# Tuning a nanobody against MJ0448

MJ0448 is an uncharacterized protein from the archaeon Methanocaldococcus jannaschii. The site considered here consists mostly of loops and short stretches of helix, mixing charged and aromatic side chains.

Target sequence: MIKILVDNTAYKKFFAQHGFSALIEINNKRILFDAGQNSITLRENLRLFNEKEGFDYIVLSHGHYDHCDGLKYVIENDLINGKVIAHKDAFLDKYAGNRYIGIDEEIKEYLLKKADLEIIEEPYKIDKDIIVSGYVPREYEYEMEEFQCIKDGKRVKDEVNDDMFLIAKGILITGCSHSGIINVVEYGKKLSEIKGVLGGFHLVGVSDNYLNRIVDYFKSQDFWIMPMHCTGFKALTKLSQLNNFVYGHVGKIIGI

Starting nanobody: QVQLQESGGGLVQPGGSLRLSCAASGFTFSDYAMSWVRQAPGEGREWVSSISYSGGSTSYADSVKGRFTIARDNVKNTLYLLMDSLKSDDTAVYYCARDEIYFESGFDYWGQGTQVTVSS

All structures and changes in binding were computed, not measured. Residues are numbered sequentially along each chain, not by an antibody scheme. Each mutant was made from the best design so far, called the parent. The first parent had no reliably modelled position on the target.

## 1. E100Q and Y102L

The CDR3 mutations E100Q and Y102L scored as poorly as the parent. Removing a charge and an aromatic ring left the nanobody without a credible binding mode, and neither mutation was kept.

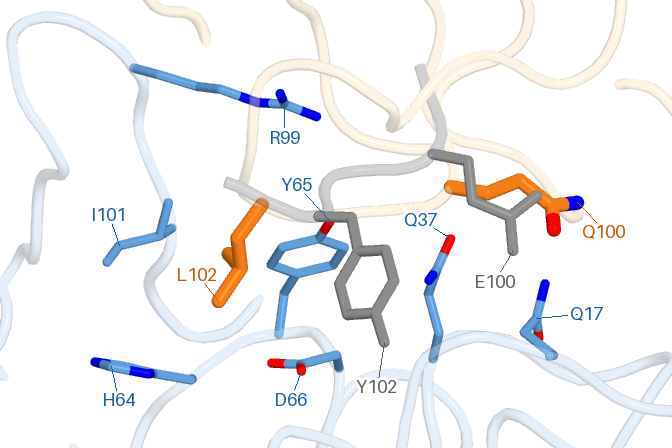
Y102L and E100Q near target Q37, Y65 and R99, with old side chains gray, new ones orange and target residues blue. Each close-up shows one of several predicted models, with close polar atoms joined by dashes; a bond that most other predictions lack is treated as absent in the text.

## 2. Y53K and Y102H

Pairing Y53K in CDR2 with Y102H in CDR3 also scored level with the parent. Placement remained uncertain, leaving no contacts to interpret, and both tyrosines stayed.

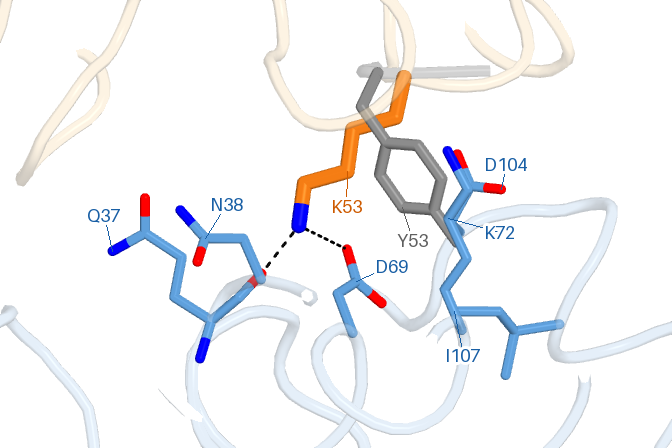
Y53K beside target D69, K72, D104 and I107.

## 3. A33R, S50T and S57R

A33R in CDR1, with S50T and S57R in CDR2, scored far above the parent. A defined interface now appeared. Binder R33 lay against target Y65 and hydrogen-bonded to the backbone of target Y100. Binder R57 rested on that same Y100 and formed salt bridges with target D93 and E105, despite the target's positive K108 nearby. Binder T50 made no consistent contact.

The long arginines plausibly reached partners that alanine and serine could not, although no mutation was tested alone. This mutant became the parent.

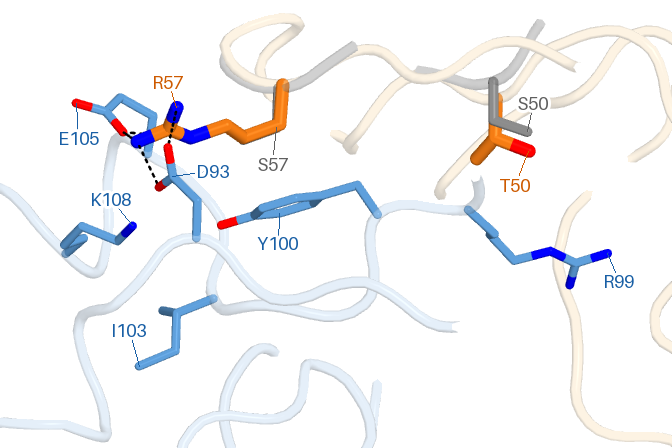
S57R and S50T with target D93, R99, Y100, E105 and K108.

## 4. S52D, S59V and E100S

Together, S52D and S59V in CDR2 and E100S in CDR3 were expected to reduce affinity sharply. In the parent, S52 hydrogen-bonded to target D104, S59 bonded to the backbone of target Y100, and E100 grazed target Q37. The mutant could no longer be placed reliably.

Aspartate would face another acid, and valine lacks serine's hydroxyl, so either could have contributed. All three mutations were discarded.

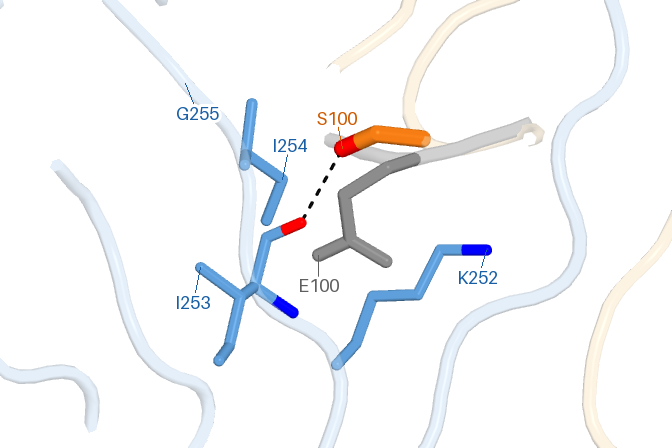
E100S with target K252, I253, I254 and G255, the parent overlaid on the mutant's pose.

## 5. Q5V, Y53W and F103Y

The mutant carrying Q5V in the framework, Y53W in CDR2 and F103Y in CDR3 scored far above the parent. Binder W53 gave up the tyrosine's hydrogen bond to target D104, but still covered target D69, K72, D104 and I107 and extended to E106. Binder Y103 settled against target H18 and V204, whereas phenylalanine had found no lasting partner. Position 5 made no stable contact either way.

Elsewhere, binder D31 gained a hydrogen bond to the backbone of target I40, and binder Y102 reached target A96 and I101. Broader aromatic packing is a likely explanation, though the credit cannot be divided. All three mutations were carried forward.

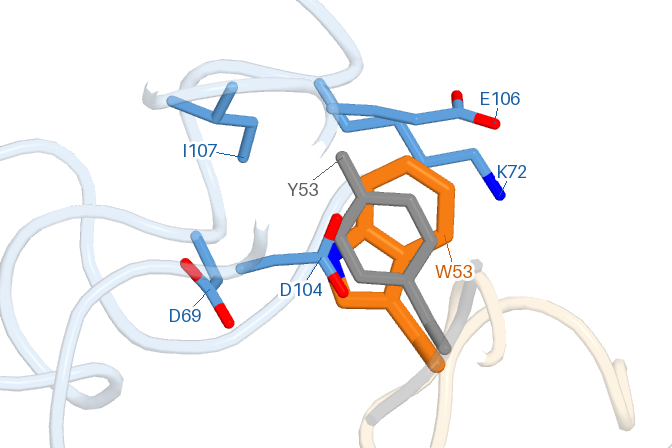
Y53W among target D69, K72, D104, E106 and I107.

## 6. Y102W

On its own, Y102W in CDR3 was expected to reduce affinity. The tyrosine had nestled among target Y65, A96, I101, E145 and F147, hydrogen-bonding to E145. Tryptophan instead lay against target H18, V204 and C230.

Its neighbours rearranged too: binder I101 and Y103 both lost target H18, and Y103 took over the bond to E145. The larger ring probably did not fit the tyrosine's niche, so Y102 was retained.

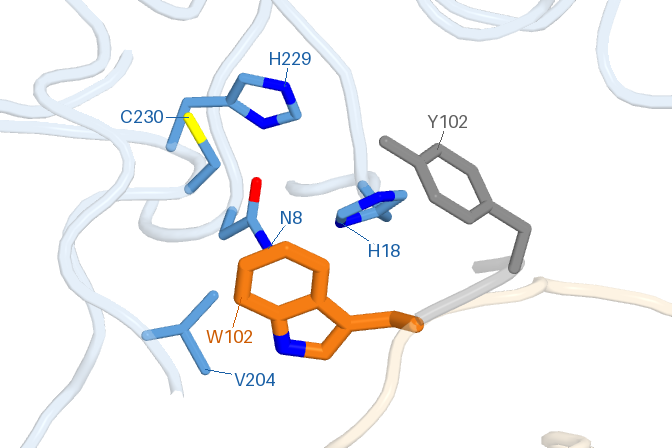
Y102W near target H18, V204 and C230, the parent overlaid on the mutant's pose.

## 7. T28E, S30D and I101V

T28E and S30D in CDR1, plus I101V in CDR3, scored about level with the parent. Binder E28 leaned more fully on target I40 and formed a salt bridge with target R43. Binder D30 kept its backbone hydrogen bond to target K72 and added a salt bridge to it. Valine touched target H18, as isoleucine had.

The new charge pairs brought no net predicted gain, perhaps because pairing charges also costs them contact with water. The parent stayed.

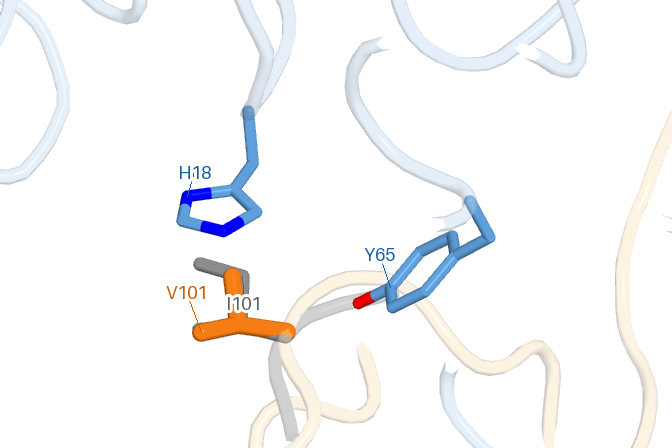
I101V beside target H18 and Y65.

## 8. I101V

Tested alone, I101V left predicted affinity essentially unchanged. The shorter side chain still met target H18, suggesting that isoleucine's extra carbon added little and that valine had not masked a gain in mutant 7. It was not adopted.

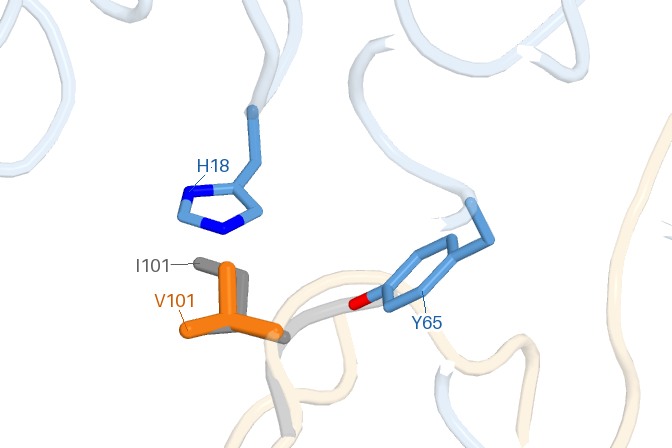
The I101V mutation with target H18 and Y65.

## 9. T50E and R57E

The CDR2 pair T50E and R57E scored far below the parent. Binder E57 still lay on target Y100 and E105, but the salt bridges to target D93 and E105 gave way to neighbouring negative charges. Binder E50 only brushed target R99 and Y100, forming no salt bridge, and binder D31 and E100 lost hydrogen bonds.

Repulsion at position 57 is the likeliest cause, although E50 may have shared in it. Both mutations were dropped.

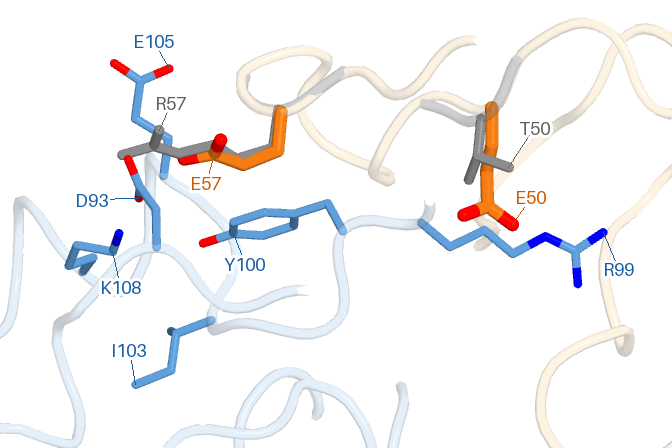
R57E and T50E with target D93, R99, Y100 and E105.

## 10. S30D and T50V

Combining S30D in CDR1 with T50V in CDR2 was expected to enhance affinity. Binder D30 again formed a salt bridge with target K72. Binder V50 packed against target R99, which threonine had only skimmed.

Valine replaces threonine's hydroxyl with a methyl group, which may suit the hydrocarbon stem of arginine. Since S30D had brought no evident gain in mutant 7, T50V seemed the likelier contributor. This double mutant became the parent.

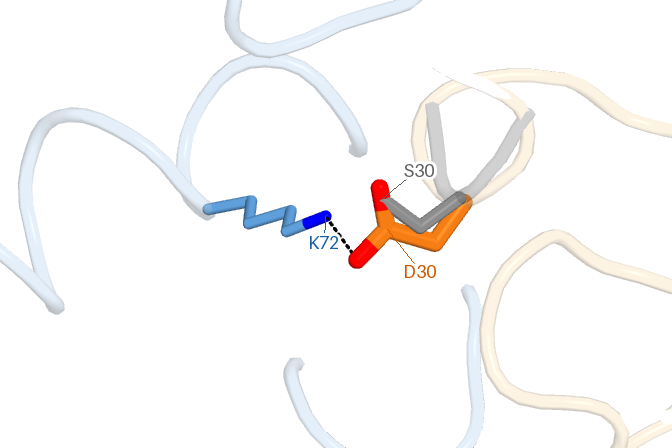
S30D beside target K72.

## 11. R57S and I101T

With R57S in CDR2 and I101T in CDR3, the mutant scored about the same as the parent. Binder S57 lost the salt bridges to target D93 and E105, but stayed on target Y100 and hydrogen-bonded to the E105 backbone. Binder T101 added hydrogen bonds to target H18 and, through its backbone, target R99.

Either these bonds compensated, or the arginine mattered less than its contacts suggested. Neither mutation was kept.

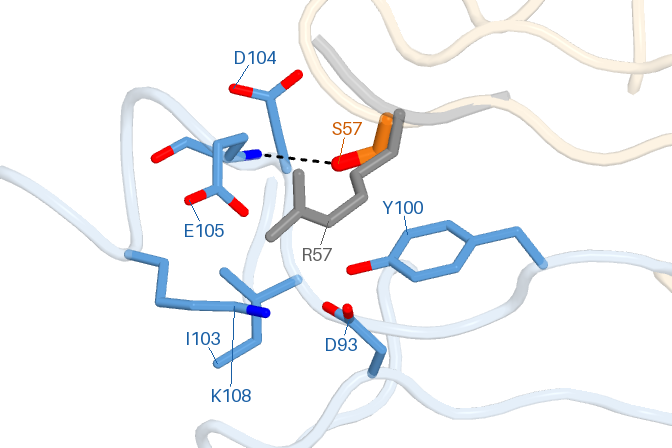
R57S among target D93, Y100, E105 and K108.

## 12. S105H

S105H in CDR3 was expected to leave affinity much as it was. Neither serine nor histidine engaged the target steadily, which probably explains the indifference. Serine remained.

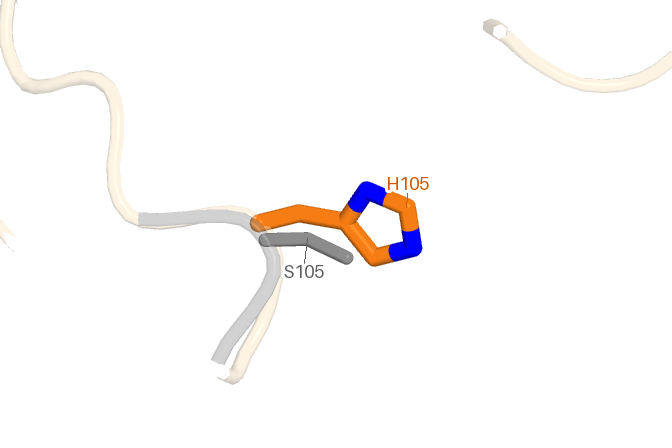
S105H, with no target residue near enough to draw.

## 13. S52R

The single CDR2 mutation S52R scored far below the parent. Serine had sat against target D104 and hydrogen-bonded to it, whereas the mutant had no dependable binding mode. Although arginine complements an acid in charge, it was probably too bulky here. S52 was retained.

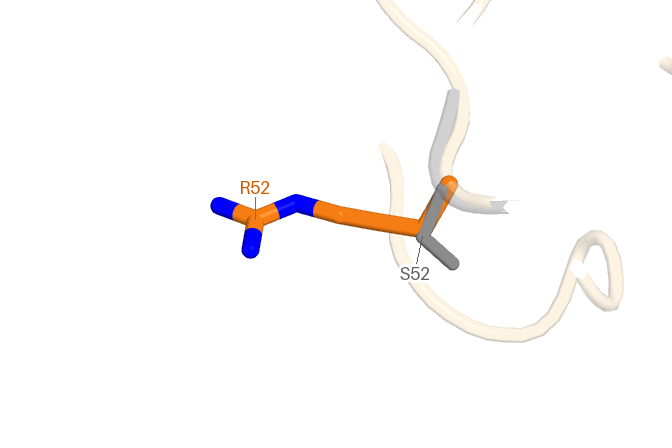
S52R, the parent overlaid on the mutant's pose, with no target residue near enough to draw.

## 14. T28E and I101V

T28E in CDR1 and I101V in CDR3 scored on a par with the parent. Binder E28 rested on target I40, this time without the salt bridge, and V101 preserved the contact with target H18. Neither was kept. This mutant differed from mutant 7 only by T50V yet matched a better parent, further suggesting that V50 helped.

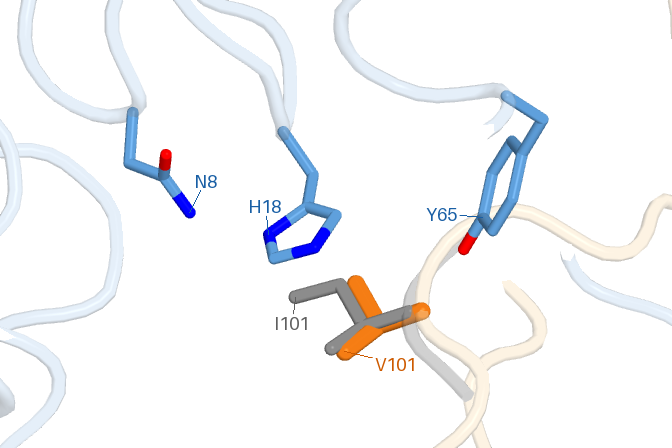
I101V near target N8, H18 and Y65.

## The resulting design

Mutant 10 was the best overall and scored far above the start, with a confidently modelled interface. It carried Q5V, S30D, A33R, S50V, Y53W, S57R and F103Y.

Final nanobody: QVQLVESGGGLVQPGGSLRLSCAASGFTFDDYRMSWVRQAPGEGREWVSVISWSGGRTSYADSVKGRFTIARDNVKNTLYLLMDSLKSDDTAVYYCARDEIYYESGFDYWGQGTQVTVSS

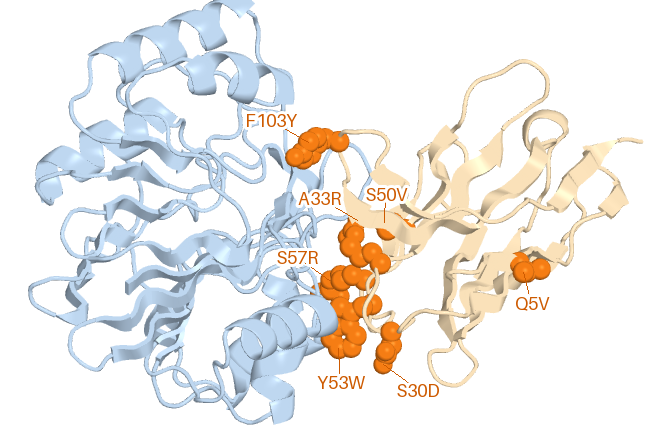
The final complex, with the target pale blue, the binder pale orange and side chains that differ from the start as orange spheres.

## What this target wants from a binder

The predictions favored aromatic side chains matched to their surroundings: binder W53 across target D69, K72 and I107, Y103 against target H18 and V204, and Y102 beside target Y65 and E145. They also favored a small hydrogen-bonding serine at binder position 52, facing target D104, and apparently a small nonpolar residue at 50, against target R99.

Binder R33, on target Y65, and R57, near target D93 and E105, arrived with the defined interface, although serine served at 57 alongside I101T. Binder D30 and D31 paired with target K72, while S59 bonded to the target backbone. Binder positions 28, 101 and 105 tolerated the substitutions tried.

The predictions argued against arginine at 52 and tryptophan at 102. Less certainly, because they came in combinations, they also disfavored acids at 50, 52 and 57 and the loss of the hydroxyl at 59.